The target, a Bacteroidales protein containing a dihydroorotate dehydrogenase catalytic domain: MYSLLIRPLTKRIADNDKASSIALRYFKFQGKIPGGRFVSRMIHGNRPGGLEREVFGLQFYNPVGLGAGLDLAGELYNDLNDLGFSFVETGPFADLASVRKAIANIQKDPQNDILAPCISGDYFRSFCLAYDFFDFFVIDISDNPDMDLFDDILDARLSYDEYKPVVVKIPEDLSSEQLDEITDYCMLNSVDGIEARSIRQIGYIHSRSGGRLPIIANCHIKTPEQAAEALESGASLIEVRMGLVRKGPRLVEQILKHLSDKNK

The starting design, a 73-residue minibinder: SINELYEEGKAVERELATKFPDVWEAHKAELKAMKEAIEEARRRSRGSDDVAEELVEEYLDRLRELIEEHANL

Predicted structure:
């Protein structure tokens, strides 16, 4: 259905935000169809085995997640997980009001799988408000790549009974010196991972951390070969978003099959 | 290796902050300054981690000292 009705539109539209909006409307509509969740569970239950891993203390069925920028309001994560994703990064959330809306959605429909917010503003208050409702946290510092904001976030986390992973999302255009400082901070200060934007960043961070700091690859993955390359470069997890929008849910199946066949 | 020491440091720091939150609060500025010294040493080392590793060991010793001083109170 996606390939017949939606892919011709999203493939033709150059604006990523407009194409993503069309795909979002499709997934919203699909989630309302009687039996839609049952069909998605049948696809989910047929996923290839042997891709399970533990990353920063969480159990992932496979290394493939949905990147932020599609589930903007935190309302489709269960429908999107049924496409084969082991986790969903929802948002981005730039303000406290948007986080409150996502929390209300979670209270109505708790996540079946791993869910993380992408917090892109009002960091401390959003982190504290969201802590009880998500499985791990992505803090997006793309606009100001400075780790100083993490001091208060990590201190607040220490005050909670349950430890939950905190991941920093970095911009693509960083010097080696900036990557050194970010990596060292994470290794010294219990930041549990880095969401990196390029193969170069993945390899650099992996080498500097001795492979001890988990990396989420958010590096424009649109093919099974690109997914495998990111993992081979040192990532523990990968994200897709525009690949799903442009090519449809079958891309996720193709990636999972490719990774399973390679036996990596 | 320095990465192995970093992991140990995070574990001991978490123990201090969890079991003795008042001690953590009273000393976190001192501990932050020690971490900044580690980062500076590594920035200046130009490929050798020997000075930075020594400073991480001092940081670990300080964390353990704070835990031990309060474990019997």
């Amino acid at each position: 259905m996606y390939s017949l009705l939606i892919r011709p539109l999203t493939k033709r539209i150059a604006d990523n935000d407009k194409a993503s909006s069309i795909a979002l409307r499709y997934f919203k509509f699909q989630g309302k169809i009687p039996g839609g969740r049952f069909v998605s569970r049948m696809i989910h239950g047929n996923r290839p085995g042997g891709l399970e891993r533990e990353v920063f203390g969480l159990q992932f069925y496979n290394p493939v997640g949905l990147g932020a920028g599609l589930d903007l309001a935190g309302e489709l994560y269960n429908d999107l997980n049924d496409l084969g994703f082991s986790f969903v990064e929802t948002g981005p959330f730039a303000d406290l009001a948007s986080v409150r809306k996502a929390i209300a959605n979670i209270q109505k429909d708790p996540q079946n799988d791993i869910l993380a917010p992408c917090i892109s503003g009002d960091y401390f208050r959003s982190f504290c408000l969201a802590y009880d409702f998500f499985d791990f946290f992505v803090i997006d510092i793309s606009d100001n790549p400075d780790m100083d904001l993490f001091d208060d976030i990590l201190d607040a986390r220490l005050s909670y009974d349950e430890y939950k992973p905190v991941v920093v999302k970095i911009p693509e255009d960083l010097s080696s010196e900036q990557l050194d400082e970010i990596t060292d901070y994470c290794m010294l200060n219990s930041v549990d991972g880095i969401e990196a934007r390029s193969i170069r960043q993945i390899g650099y961070i992996h080498s500097r951390s001795g492979g001890r700091l988990p990396i989420i690859a958010n590096c424009h993955i649109k093919t099974p070969e690109q997914a495998a390359e990111a993992l081979e470069s040192g990532a523990s997890l990968i994200e897709v978003r525009m690949g799903l929008v442009r090519k449809g849910p079958r891309l996720v199946e193709q990636i999972l099959k490719h990774l399973s066949d390679k036996n990596k | 290796s320095i990465n192995e020491l970093y992991e140990e440091g995070k574990a001991v720091e978490r123990e201090l902050a969890t079991k003795f939150p008042d001690v953590w609060e009273a000393h976190k500025a001192e501990l932050k300054a020690m971490k900044e010294a580690i980062e500076e040493a590594r920035r200046r080392s130009r490929g050798s981690d020997d000075v930075a590793e020594e400073l991480v060991e001092e940081y670990l010793d300080r964390l353990r000292e704070l835990i031990e001083e309060h474990a019997n109170l």

The site combines the target's greasy L158, M187 and L188 with acidic D151, D155, E181 and D184, all in helices, and is flanked by R208 and the loop residues Y163, S190 and R212. The binder meets it with its first two helices. Every residue named here with a number above 73 is the target's, and the rest are the binder's. All structures and binding effects are model predictions, which experiments might not bear out.

The first step changes K to L at position 35 and R to M at position 43. K35 lies against the target's L188 and hydrogen-bonds to N189, while R43 forms a salt bridge with E181. This variant is predicted to be a much weaker binder than the starting design. It cannot be placed reliably, perhaps because neither greasy replacement can make those polar links. The changes are dropped.

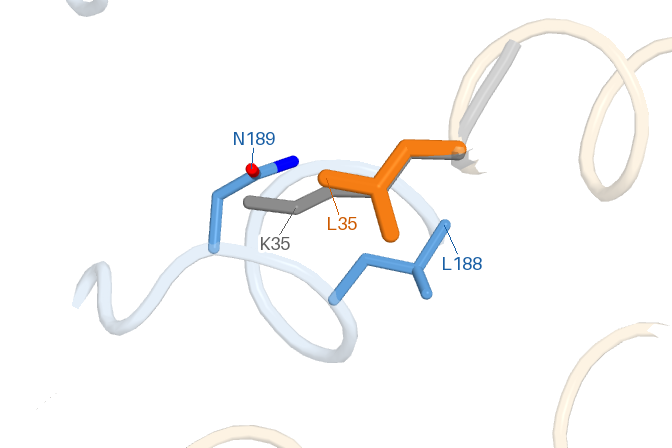
K to L at position 35 near L188 and N189, overlaid on the earlier pose, with the old side chain gray, the new one orange and target residues blue. Only one of the repeated predictions is pictured each time, with dashes for its possible hydrogen bonds; the description keeps to bonds found in a majority of the models.

Next come N to T at position 3 and R to M at position 14, both in helix 1. N3 touches M187 and S209 and hydrogen-bonds to the backbone of R208 and S209; R14 rests on Y163. Predicted affinity is compromised. T3 lacks the hydrogen bonds, M14 touches L158 as well as Y163, and R43 loses its bridge to E181. Which change is responsible is unclear, and neither is kept.

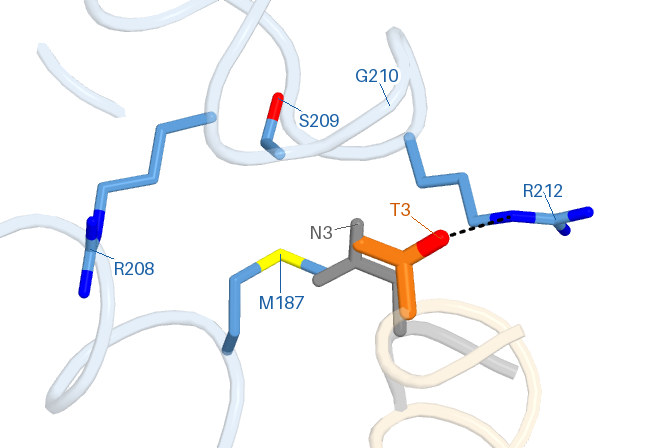
N to T at position 3, beside M187, S209 and R212.

The third step changes N to D at position 3, Y to H at position 6 and R to H at position 42. N3 sits by S209, Y6 covers M187 and L188, and R42 pairs with D184 while lying against R208. The modelled grip is far less firm, and no trustworthy pose emerges. Histidine offers less greasy surface than tyrosine and is mostly uncharged, so both histidines may cost something. The starting design stands.

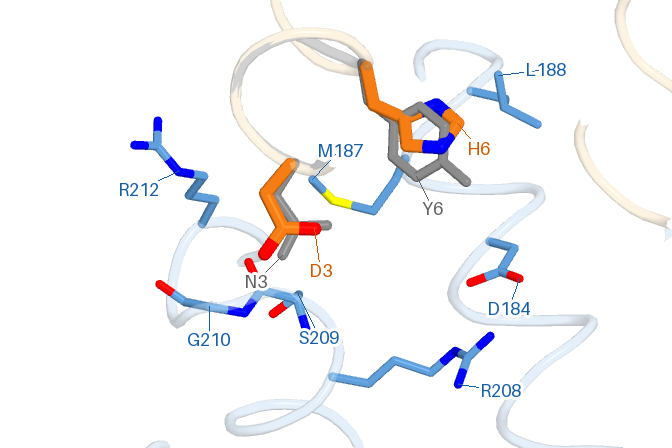
N to D at position 3 and Y to H at position 6 near M187, L188 and S209, overlaid on the earlier pose.

Now take Y to W at position 6, R to G at position 14 and E to F at position 39. Y6 and E39 both touch L188, and R14 touches Y163. Computed binding is much lower, with the placement uncertain. The larger rings may crowd the area around L188, and glycine tends to loosen a helix. All three are discarded.

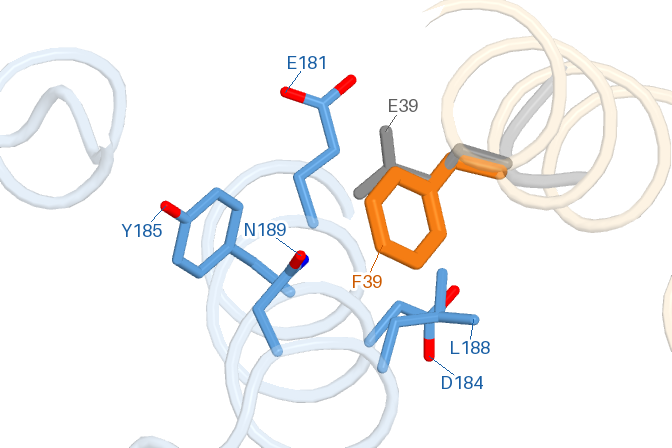
E to F at position 39 near D184, Y185 and L188, overlaid on the earlier pose.

The fifth step changes K to R at position 10 and V to A at position 23. K10 hydrogen-bonds to the M187 backbone and touches M187, L188 and S190; V23 has no lasting target contact. The variant is predicted to be a stronger binder and becomes the best design so far. R10 keeps the same partners and A23 has none, so the contacts do not explain the gain. Arginine's broad tip may suit the backbone carbonyl better.

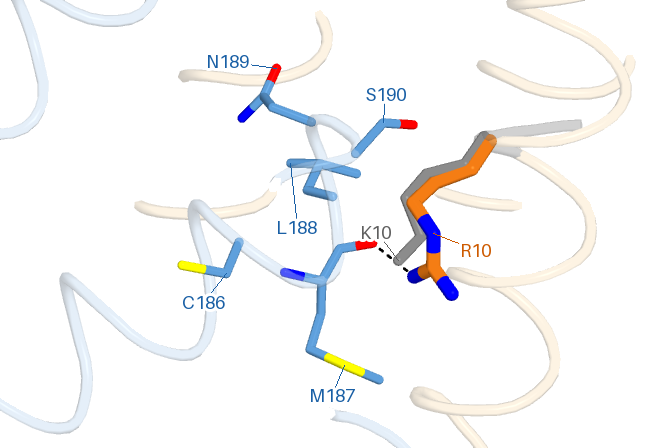
K to R at position 10, beside M187, L188 and S190.

On that design come N to L at position 3, E to M at position 39 and R to E at position 46. N3 bonds to the target backbone, E39 touches L188, and R46 sits in a loop without steady contact. Predicted affinity is improved, and all three carry forward. L3 gives up the hydrogen bonds but nestles against M187, S209 and R212, while M39 spreads across D184, Y185 and L188. E46 makes no steady contact, and E4 loses a salt bridge with R212. Wider packing and one less acid near D184 plausibly help, though no change is tested alone.

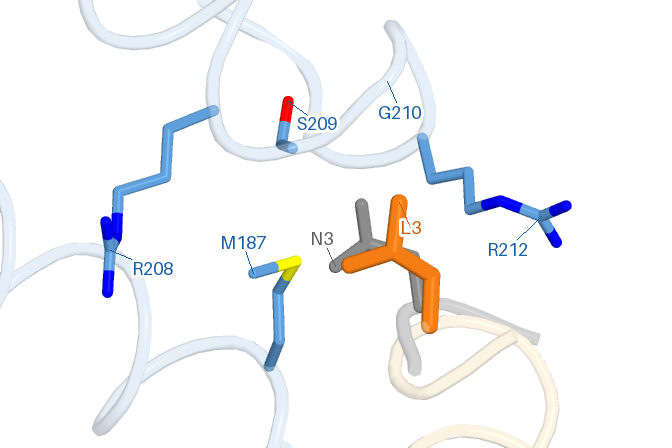
N to L at position 3, beside M187, S209 and R212.

The seventh step changes K to N at position 28 and R to E at position 42, which form salt bridges with D155 and D184 respectively. The result is expected to grip far less firmly than the best design so far, and is set aside. The binder adopts a different pose, with N28 out of contact and E42 paired with R212. Losing positive charge opposite the target's acids probably unsettles the original arrangement.

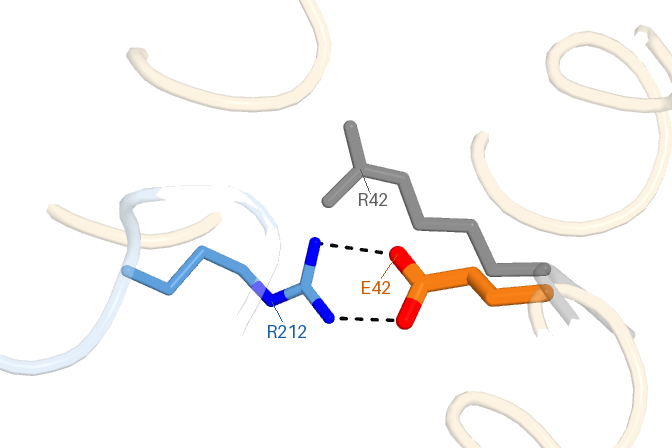
R to E at position 42 with R212, the old binder overlaid on the new pose.

Next are E to D at position 4, which only grazes R212, and D to S at position 50, in helix 3 with no steady target contact. Computed binding is higher, making this the best design so far. D4 forms a salt bridge with R212, S50 stays clear of the target, and M39 now also reaches E181. The restored charge pair is a likely contributor, although the two changes cannot be separated.

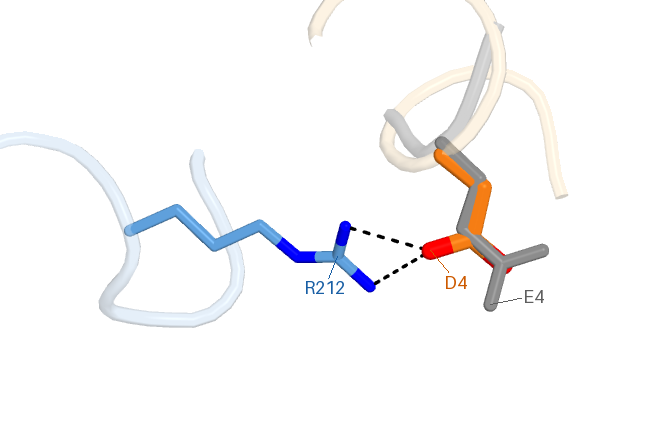
E to D at position 4, beside R212.

The ninth step changes D to S at position 4 and R to A at position 43, residues that pair with R212 and E181. This variant is modelled as a weaker binder and is not kept. S4 still hydrogen-bonds to R212, but A43 loses touch with the target and M39 slips off E181. The missing charge pairs probably account for the decline.

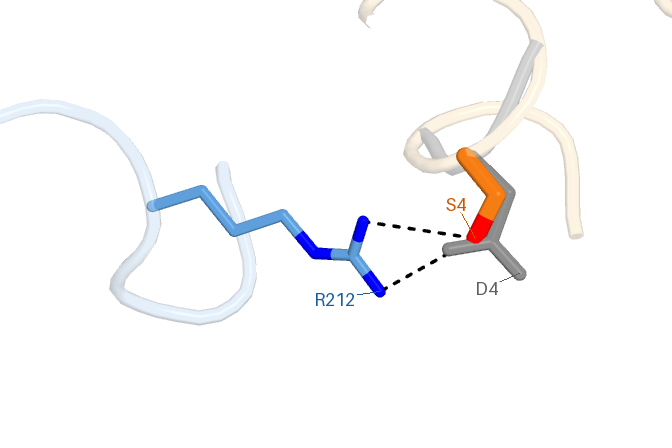
D to S at position 4, beside R212.

Then come R to Q at position 10, which bonds to the M187 backbone, and K to T at position 32, which pairs with D151. Predicted affinity is compromised, so both are dropped. Q10 preserves arginine's contacts, whereas T32 makes none that last. That points toward the lost D151 bridge, though the charge at position 10 may matter too.

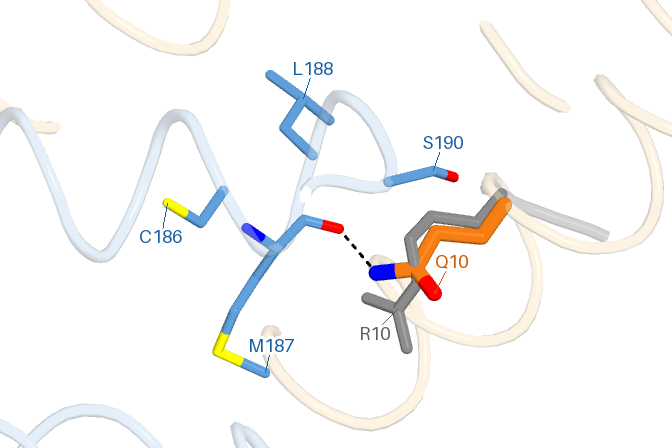
R to Q at position 10, beside M187 and S190.

The eleventh step changes E to P at position 25 and R to L at position 42, both in helix 2. E25 sits near the like-charged D155, and R42 bridges to D184. The predicted grip is far less firm, with no dependable pose. Leucine cannot complement an acid, and proline can strain a helix, so this step alone leaves the cause open. Neither is retained.

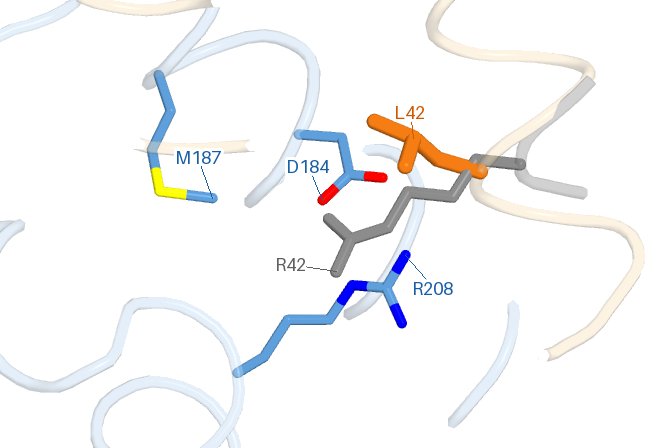
R to L at position 42 near D184 and R208, overlaid on the earlier pose.

Now consider D to E at position 4, I to V at position 38 and R to K at position 42, whose partners include R212, L188 and D184 respectively. Computed binding is roughly steady, and the best design so far stays in place. E4 bridges to R212 and V38 still touches L188. K42 loses the D184 bridge and remains near R208, suggesting that positive charge here matters more than that particular pairing.

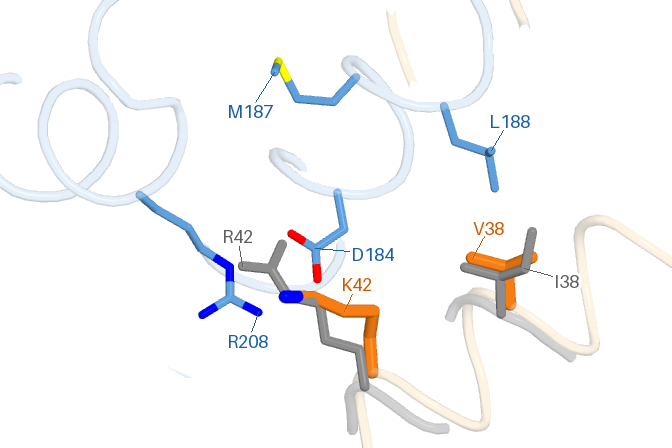
R to K at position 42 and I to V at position 38, beside D184, L188 and R208.

The thirteenth step changes R to Y at position 10 and A to E at position 17. R10 bonds to the M187 backbone, and A17 rests on L158. The variant is predicted to be a much weaker binder and is discarded. Y10 touches only S190, E17 puts a charge against greasy L158, and W24 loses its hydrogen bond to D155. Both the lost backbone bond and the ill-placed acid are plausible causes.

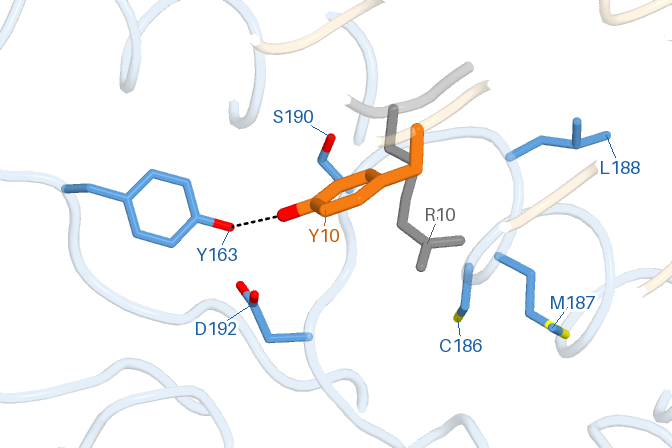
R to Y at position 10, near M187, L188 and S190.

Next come R to Q at position 14, which lies on Y163, and E to P at position 25, near D155. Predicted affinity is essentially unaltered, and the changes are not adopted. Q14 merely brushes L158 and P25 has no steady contact. A17 and W24 leave L158, while Y6 gains a possibly compensating hydrogen bond to D184. With proline tolerated here, the leucine at position 42 becomes the likelier culprit in the eleventh step.

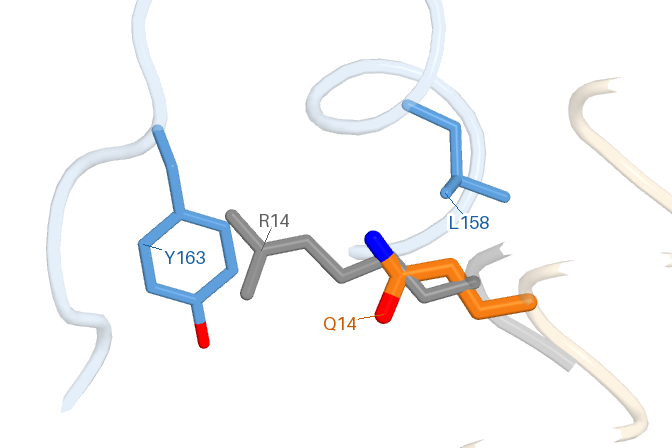
R to Q at position 14, near L158 and Y163.

The fifteenth step changes E to R at position 13, which just grazes L188, and R to Q at position 42, opposite D184. The modelled grip is less firm, so the pair is dropped. R13 gains hydrogen bonds to the L188 backbone and S190, and Q42 hydrogen-bonds to D184, but K35 no longer nestles against N189. The new bonds may not make up for the lost charge at position 42.

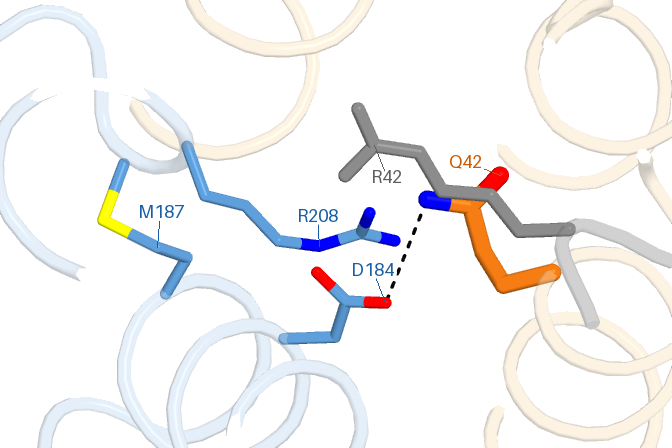
R to Q at position 42, beside D184 and R208.

Then take S to Y at position 1, which brushes R212, and R to E at position 14, on Y163. Computed binding is much lower, and neither is kept. Y1 finds no steady partner, E14 only skims L158, and K35 leaves L188. Since glutamine was tolerated at position 14 without touching Y163, negative charge near an acidic surface is the more likely problem, though Y1 may contribute.

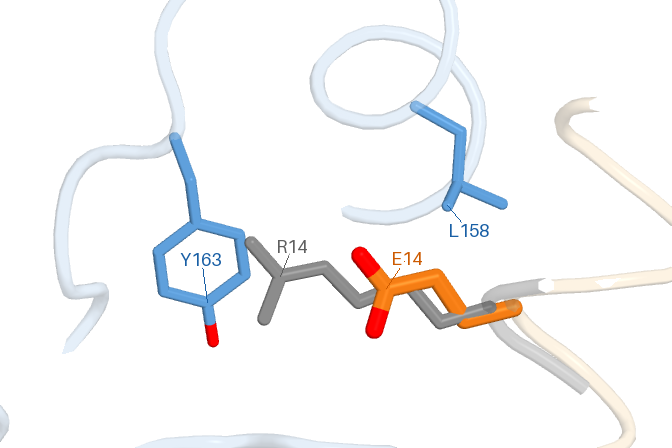
R to E at position 14, near L158 and Y163.

The best design overall comes from the eighth step. It carries L3, D4, R10, A23, M39, E46 and S50, has a confidently modelled interface, and is predicted to bind far better than the start.

Its sequence: SILDLYEEGRAVERELATKFPDAWEAHKAELKAMKEAIMEARRRSEGSDSVAEELVEEYLDRLRELIEEHANL

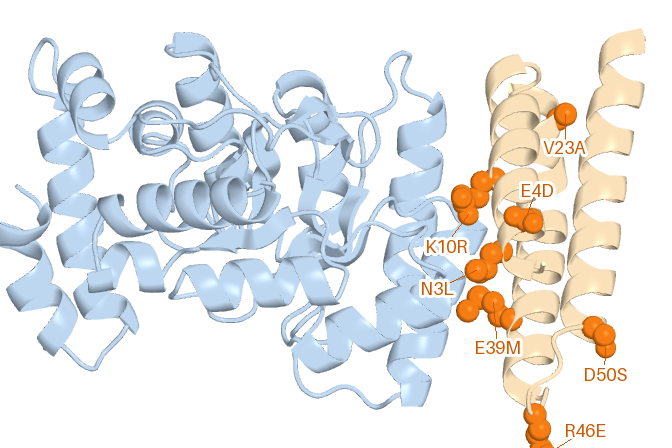
The final complex, with the target pale blue, the binder pale orange and the changed side chains as orange spheres.

For this target, the predictions favor greasy cover over M187 and L188, supplied by the binder's L3, Y6, M39 and I or V at position 38, with A17 and W24 against L158. They favor arginine at position 10 and lysine at 35 for hydrogen bonds to the M187 backbone and N189, and acids at positions 4 and 7 facing R212. Along helix 2, positive side chains at 28, 32, 42 and 43 complement the target's acids, with either arginine or lysine serving at 42. Because changes come in groups, the cautions are inferences: avoid removing those positive charges, adding acids at 14 or 17, or placing bulkier rings at 6, 10 or 39.